Substitutions in a minibinder against endodeoxyribonuclease RusA

The target is endodeoxyribonuclease RusA from Caldicellulosiruptor.

Target sequence: MAYFKIEIQTKPVPKARPRLGANGRMYTPKETREFEELIGWTTRSVVRKPIEKPVKVNIDVYSKTRADFDNIAKAILDGLSGVAFIDDRQVVDLRIRKLTPVNCEKIVISIREARSVLKCKTSD

Starting binder sequence: EEEEEVERSFRILVRRGGNIYFLPARYVRDGDDDDDDDLMYSRSEFIIALRALLLYFKRRNFEVLSVRIRMFR

In silico complex, binder last:
């Protein structure tokens, strides 16, 4: 089974703070747009065509950022949409973690096809 | 010998506005059943895809400082 992994040594940029109302929708996303473009172009360089099946996405964010993880995930998934997968509805398993930077701030993204339903062991 | 991994990877270092950006990326195939080649570039396709990325950096006024690639198998 194939998977791919990209790493971008940059500070995470959350998708605009627009959860509610017009503020979230109207805000200029220049920094967000550039962040998403970087993710997309980096991904396009190693992924020939979007995965069409369900996917599992892991995101490790090495940063002291105070931005909400859902806003960071949204920016990353938007950067991946149309490139790594067709639509973020294909993401059936998403793990995002905030980790302490060691040398630099970076974002590590790995994606693979979701092959099977995880089997939960009821061991006691 | 189907246990060997297949890899397309790069490490690119770029600069813009006094900031340096390091971008490693890789595609790795586990080397089990590898009959699904649609997601992986051939060697020549990979070079073309990398050139497109470098052109993107040039259009966005990034200075490319270094490029390192690996095409394993």
């Amino acid at each position: 089974m194939a998977y791919f992994k990209i790493e971008i040594q940059t500070k995470p940029v959350p998708k605009a703070r627009p959860r509610l109302g017009a503020n979230g929708r109207m805000y200029t996303p220049k920094e967000t747009r550039e962040f998403e473009e970087l993710i997309g172009w980096t991904t396009r360089s190693v992924v020939r065509k979007p995965i069409e099946k369900p996917v599992k996405v892991n995101i490790d964010v090495y940063s002291k950022t105070r931005a909400d993880f859902d806003n960071i995930a949204k920016a990353i998934l938007d950067g991946l949409s149309g490139v790594a997968f067709i639509d973020d509805r294909q993401v059936v398993d998403l793990r995002i973690r905030k980790l302490t930077p060691v040398n630099c701030e970076k974002i590590v993204i790995s994606i693979r096809e979701a092959r099977s339903v995880l089997k939960c062991k009821t061991s006691d | 010998e189907e246990e060997e991994e297949v890899e397309r990877s790069f490490r690119i270092l770029v600069r813009r506005g006094g900031n340096i950006y390091f971008l490693p990326a890789r595609y790795v195939r586990d080397g089990d059943d590898d009959d699904d080649d649609d997601l992986m570039y051939s060697r020549s396709e990979f070079i073309i895809a990398l050139r497109a990325l470098l052109l993107y950096f040039k259009r966005r006024n990034f200075e490319v400082l270094s490029v390192r690639i690996r095409m394993f198998r």

All structures and outcomes here come from computational prediction, not measurement, and real binding may differ.

Round 1. Binder tyrosine 21, a second-strand residue that only grazed the target's Gln9 and Thr10, was changed to arginine. The variant was predicted to bind far worse and was dropped. It had no reliable placement on the target. Such light contacts do not explain the loss, though the ring may have supported the binder's own fold.

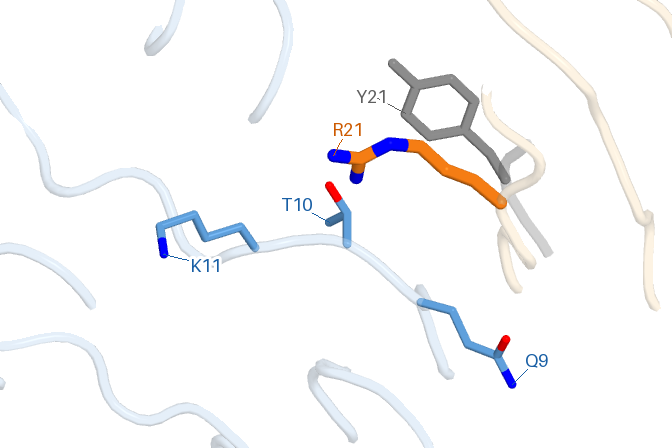
Tyrosine 21 to arginine, overlaid on the earlier pose near target Gln9, Thr10 and Lys11, with the old side chain gray, the new one orange and target residues blue. Throughout, dashed lines are the polar contacts of just the one model drawn; only those that persist from model to model count as bonds in the text.

Round 2. Two substitutions fell in the binder's helix: glutamate 45 to alanine and phenylalanine 46 to tyrosine. Glu45 had formed a salt bridge with target Arg48, while Phe46 brushed target Ser45 and Val46. The pair ranked worse and was not kept. The complex became uncertain, perhaps through the missing charge pair or the added hydroxyl.

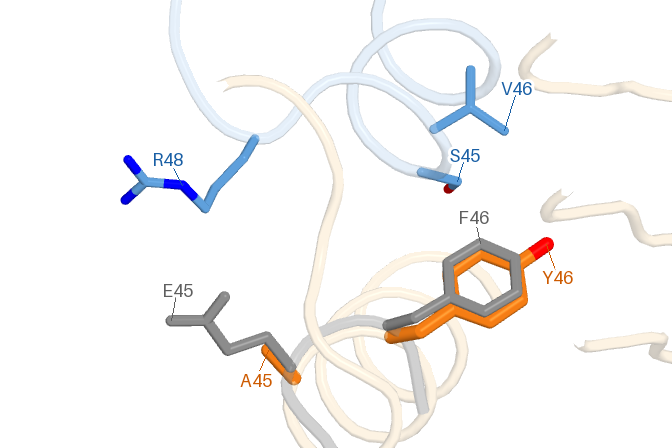
Glutamate 45 to alanine and phenylalanine 46 to tyrosine, near target Ser45, Val46 and Arg48.

Round 3. The binder's strands received arginine 8 to glutamate, proline 24 to alanine and arginine 26 to tryptophan. Arg8 had hardly reached target Val46, Pro24 lay against target Glu7, and positions 24 and 26 made backbone hydrogen bonds with Glu7 and Lys5. The ranking was essentially unchanged, so the starting design remained the current lead. Ala24 lost its packing, while Trp26 lay across Lys5 and Glu7. Both backbone bonds survived, which probably explains the tolerance.

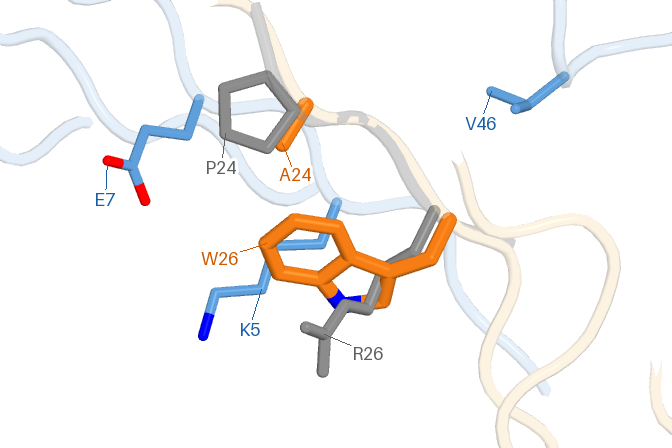
Arginine 26 to tryptophan and proline 24 to alanine, near target Lys5 and Glu7.

Round 4. Binder phenylalanine 10 went to valine, and leucine 53 to glutamine. Phe10, in the first strand, had rested on Thr42, Ser45 and Val46 of a target helix, and Leu53 on its Trp41. The calculation favored the pair, which became the current lead. Val10 touched only Ser45, while Gln53 stayed against Trp41 and hydrogen-bonded to its backbone. A smaller residue at position 10 may have eased the fit, but neither substitution was isolated.

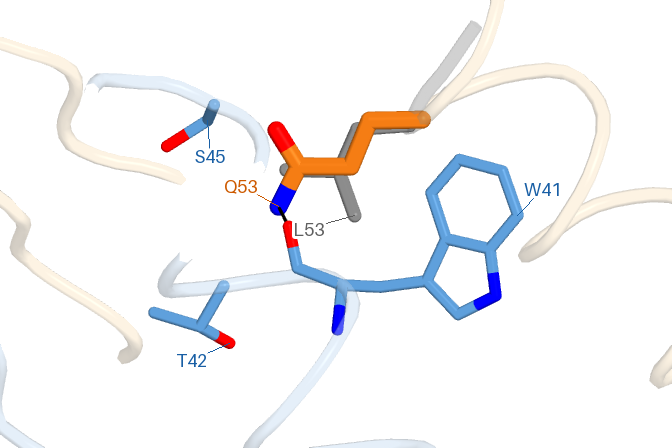
Leucine 53 to glutamine, near target Trp41, Thr42 and Ser45.

Round 5. This round combined valine 28 to isoleucine, arginine 29 to lysine and glutamine 53 to arginine. Binder Val28 had backbone pairing and packing with target Tyr3, Arg29 skimmed target Met1 and Ala2, and Gln53 sat against Trp41. The set was predicted to weaken binding greatly and was discarded. No dependable complex emerged. A long, charged residue beside Trp41 was a possible cause, though unproven.

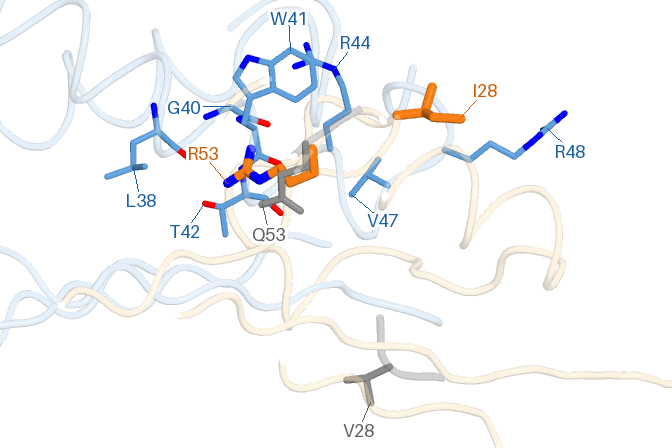
Valine 28 to isoleucine and glutamine 53 to arginine, overlaid on the earlier pose with target residues including Trp41, Thr42 and Arg44.

Round 6. Binder valine 28, the partner of target Tyr3, became phenylalanine, and tyrosine 41 became leucine. From a binder loop, Tyr41 had lain along target residues Ser45 to Arg48 and hydrogen-bonded to the backbone of Arg44 and Val47. The variant ranked far worse, leaving the current lead in place. Its position on the target was unresolved. Leucine lacks both ring and hydroxyl, a plausible cost, although Phe28 may also have been too bulky.

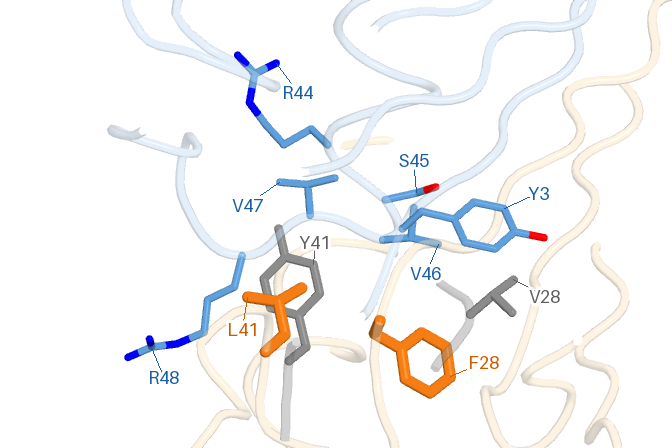
Tyrosine 41 to leucine and valine 28 to phenylalanine, overlaid on the earlier pose near target Tyr3 and Arg44 to Arg48.

Round 7. The substitutions were phenylalanine 22 to arginine, tyrosine 27 to phenylalanine and leucine 39 to asparagine. Binder Phe22 had paired with target Gln9, and Tyr27 covered target Ala2 and Phe4. Leu39, in the loop, touched target Lys49 and Ile51 and made a backbone bond with Arg48. The calculation strongly disfavored the set, and it was dropped. No trustworthy arrangement was found. Polar asparagine may have suited the nonpolar Ile51 poorly, but the blame could not be assigned.

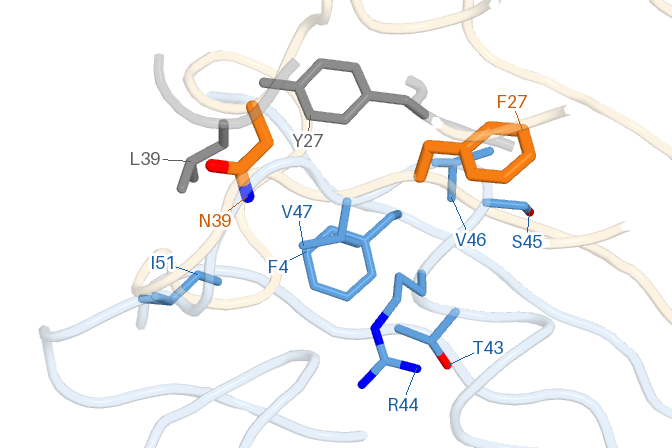
Leucine 39 to asparagine and tyrosine 27 to phenylalanine, overlaid on the earlier pose with target residues including Phe4, Val46 and Ile51.

Round 8. The binder took arginine 16 to glycine, aspartate 36 to glutamate and phenylalanine 57 to leucine. Arg16 had made a salt bridge with target Glu34, Asp36 a hydrogen bond to the backbone of target Ala2, and Phe57 a nonpolar contact with target Leu38. Predicted binding was far worse, and none was retained. The complex could not be placed with confidence. Glycine removes the charge and tends to destabilize strands, though the other substitutions may have contributed.

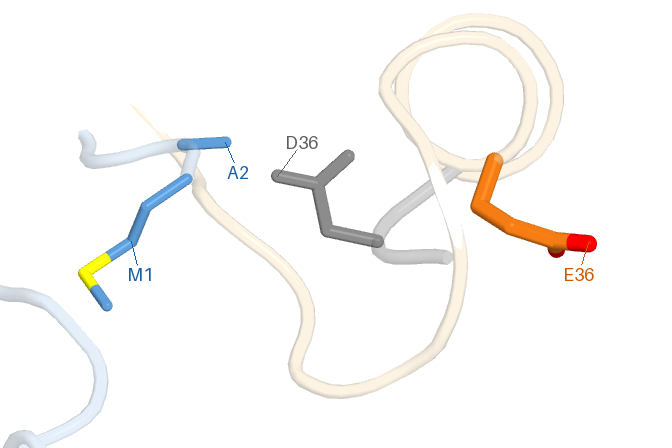
Aspartate 36 to glutamate, overlaid on the earlier pose near target Met1 and Ala2.

Round 9. Binder tyrosine 56, a helix residue that leaned on target Trp41 and Glu37 and hydrogen-bonded to the latter, was changed to phenylalanine. This ranked far worse and was set aside. The model gave no convincing complex. Only the hydroxyl had been removed, so it evidently mattered here, perhaps by suiting the polar surroundings of Glu37 rather than through one particular bond.

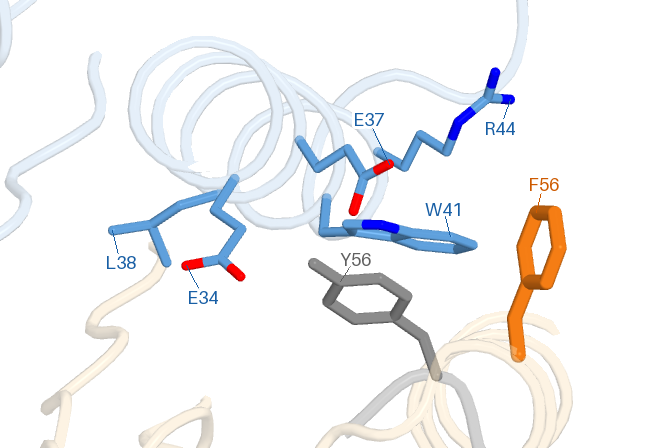
Tyrosine 56 to phenylalanine, near target Glu37, Leu38 and Trp41.

Round 10. Binder arginine 26 was changed to glutamine. Besides pairing with the backbone of target Lys5, the arginine had lain against that lysine, bringing two positive charges together. The calculation was about indifferent, and the current lead stood. Gln26 kept only the backbone bond. Relief of repulsion may have offset lost packing, or neither mattered much.

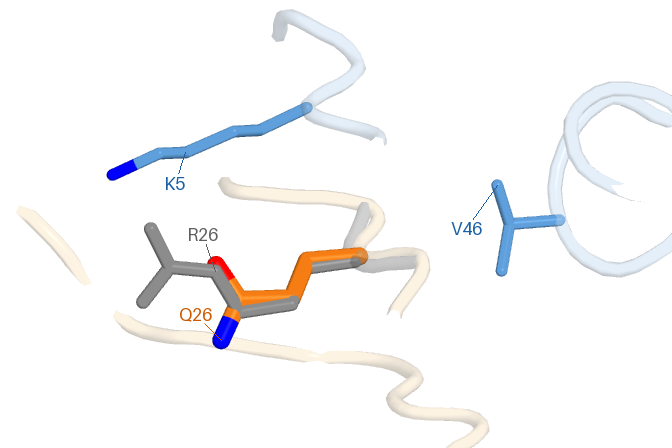
Arginine 26 to glutamine, near target Lys5 and Val46.

Round 11. Leucine 39 to asparagine was paired with tyrosine 56 to phenylalanine. Binder Leu39 had contacted target Arg48, Lys49 and Ile51, and Tyr56 target Glu37 and Trp41. The pair was predicted to weaken binding sharply and was not adopted. Asn39 kept the Arg48 backbone bond, touched target Phe4 and bonded to the Lys49 backbone, but left Ile51. Phe56 retained only Trp41. Since Phe56 alone had been very costly, the effect of Asn39 remained unclear.

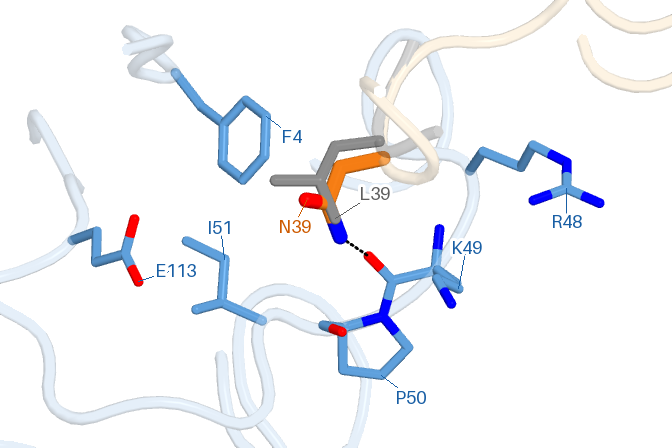
Leucine 39 to asparagine, near target Phe4, Arg48, Lys49 and Ile51.

Round 12. The binder's second strand received phenylalanine 22 to arginine, proline 24 to lysine and arginine 26 to glutamine. These positions had backbone bonds and packing with target Gln9, Glu7 and Lys5, respectively. The variant was predicted to bind better and became the current lead. All the backbone bonds persisted, Arg22 added a hydrogen bond to Gln9, and Lys24 lay against Glu7. Gln26 alone had been neutral, which pointed toward the other two, perhaps because long polar side chains suited these polar neighbours.

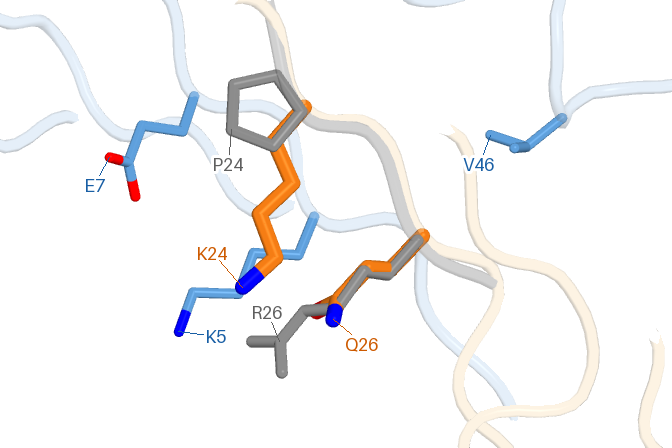
Proline 24 to lysine and arginine 26 to glutamine, near target Lys5 and Glu7.

Round 13. Binder asparagine 19, a second-strand residue with no lasting target contact, went to isoleucine. The ranking hardly moved, and the substitution was not carried forward. Ile19 also stayed clear of the target, which probably explains its small effect.

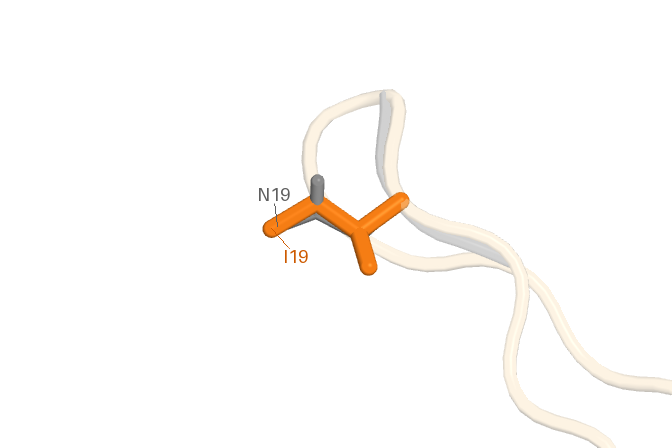
Asparagine 19 to isoleucine, with no target residue close enough to draw.

Round 14. Binder valine 28, which paired with and rested against target Tyr3, was changed to isoleucine. Predicted binding was about the same, so valine stayed. Ile28 kept those contacts and also reached target Lys5. Both residues are branched and suit strands. This suggested that the loss in round 5 came from Lys29 or Arg53, although the lead had since changed.

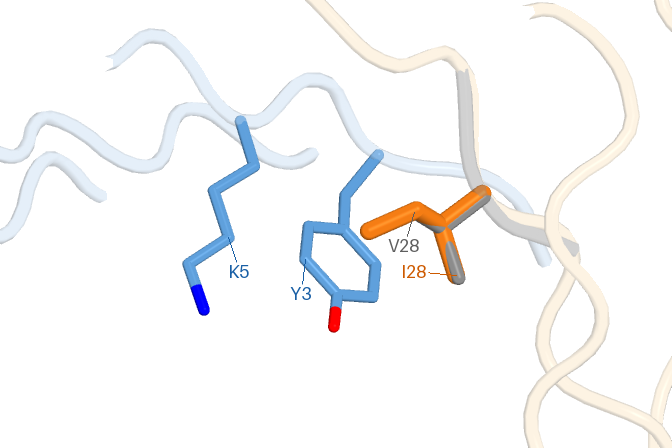
Valine 28 to isoleucine, near target Tyr3 and Lys5.

Round 15. Binder glutamine 53, which now touched target Trp41 without a steady hydrogen bond, was changed back to leucine. This was predicted to strengthen binding and gave the new current lead. Leu53 also lay against Trp41, where a nonpolar side chain probably suited the ring better. In hindsight, Val10 was the likelier source of the gain in round 4. Binder Tyr56 lost its hydrogen bond to target Glu37, so that bond was apparently dispensable here.

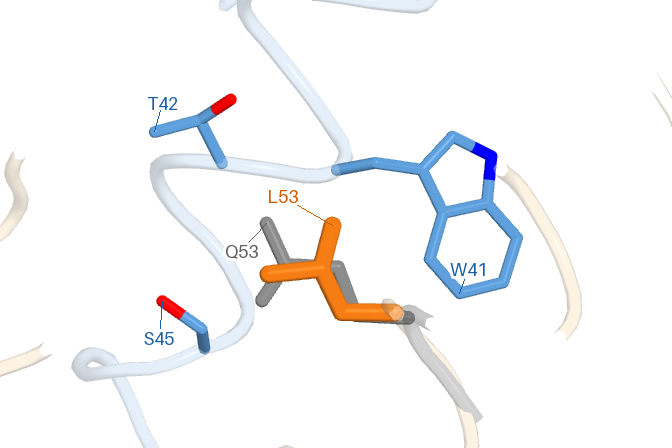
Glutamine 53 to leucine, near target Trp41, Thr42 and Ser45.

Round 16. Binder alanine 25, which faced target Thr42 and Val46 from the second strand, became tyrosine. The calculation disfavored it, and alanine was retained. Tyr25 kept both contacts and added target Ser45, but binder Leu23 lost touch with target Leu38. The large ring may have disturbed the fit against the target helix.

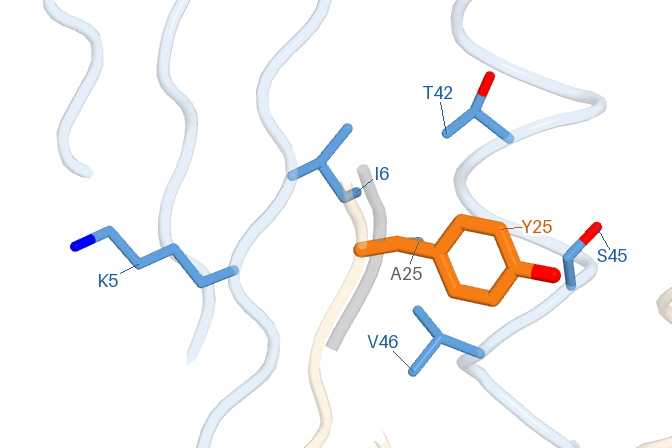
Alanine 25 to tyrosine, near target Thr42, Ser45 and Val46.

Round 17. Binder tyrosine 27, which covered target Ala2 and Phe4, was changed to glutamate. It ranked far worse and was discarded. Glu27 touched only Phe4, and binder Tyr41 lost contact with target Ser45. Replacing a ring with a charge on this nonpolar patch was the likely cost.

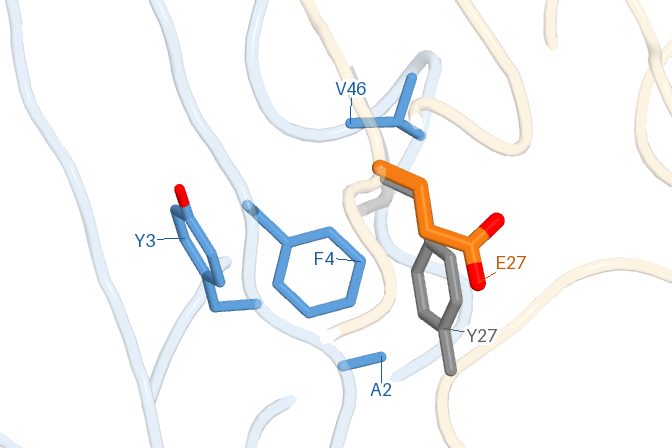
Tyrosine 27 to glutamate, near target Ala2, Tyr3 and Phe4.

Round 18. The substitutions were glutamate 4 to valine, leucine 39 to phenylalanine and tyrosine 41 to aspartate. Binder Glu4 had hydrogen-bonded to target Tyr3, Leu39 nestled among target Phe4, Lys49 and Ile51, and Tyr41 spanned target Arg44 to Arg48. The set was predicted to bind far worse and was dropped. No credible complex remained. As in round 6, losing Tyr41 was a plausible cause, but it was not isolated.

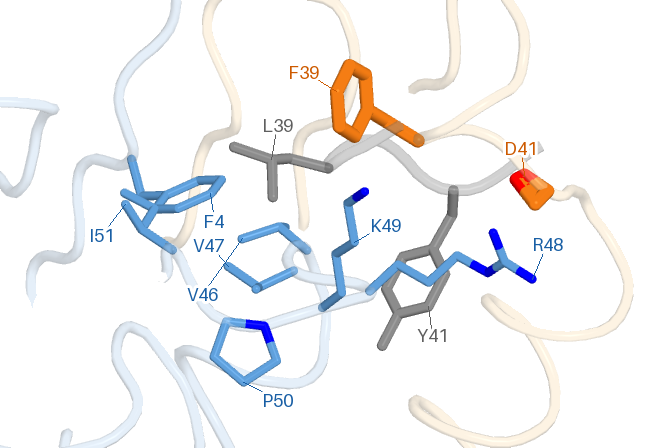
Leucine 39 to phenylalanine and tyrosine 41 to aspartate, near target Phe4 and Val46 to Ile51.

The best design was the lead from round 15, which ranked far better than the start and had a confidently predicted interface. It carried phenylalanine 10 to valine, phenylalanine 22 to arginine, proline 24 to lysine and arginine 26 to glutamine.

Final binder sequence: EEEEEVERSVRILVRRGGNIYRLKAQYVRDGDDDDDDDLMYSRSEFIIALRALLLYFKRRNFEVLSVRIRMFR

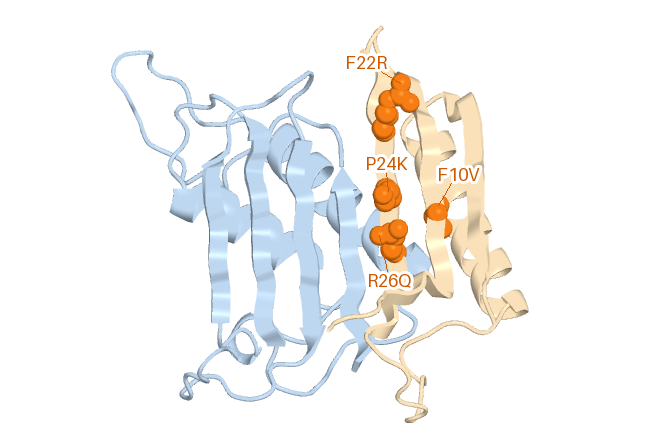
The whole final complex, with the target pale blue, the binder pale orange and side chains that differ from the start as orange spheres.

Against this target, the predictions favor a binder strand whose positions 22, 24, 26, 28 and 30 pair by backbone with target Gln9, Glu7, Lys5, Tyr3 and Met1. Polar side chains suit 22, 24 and 26, and valine or isoleucine suits 28. The strand's other face favors nonpolar contact: Leu23 against target Ile8 and Leu38, a small residue at 25, and tyrosine at 27 over target Ala2 and Phe4.

Along the target helix, the predictions favor binder Leu53 and Tyr56 against Trp41, and probably a modest side chain at 10. Binder Leu39, Tyr41, Phe57 and the salt bridges from Arg16 to target Glu34 and Glu45 to target Arg48 also look worth keeping, though they were changed only in combination. The clearest things to avoid are bulk at binder position 25, a negative charge at 27, arginine at 21 and removal of the Tyr56 hydroxyl.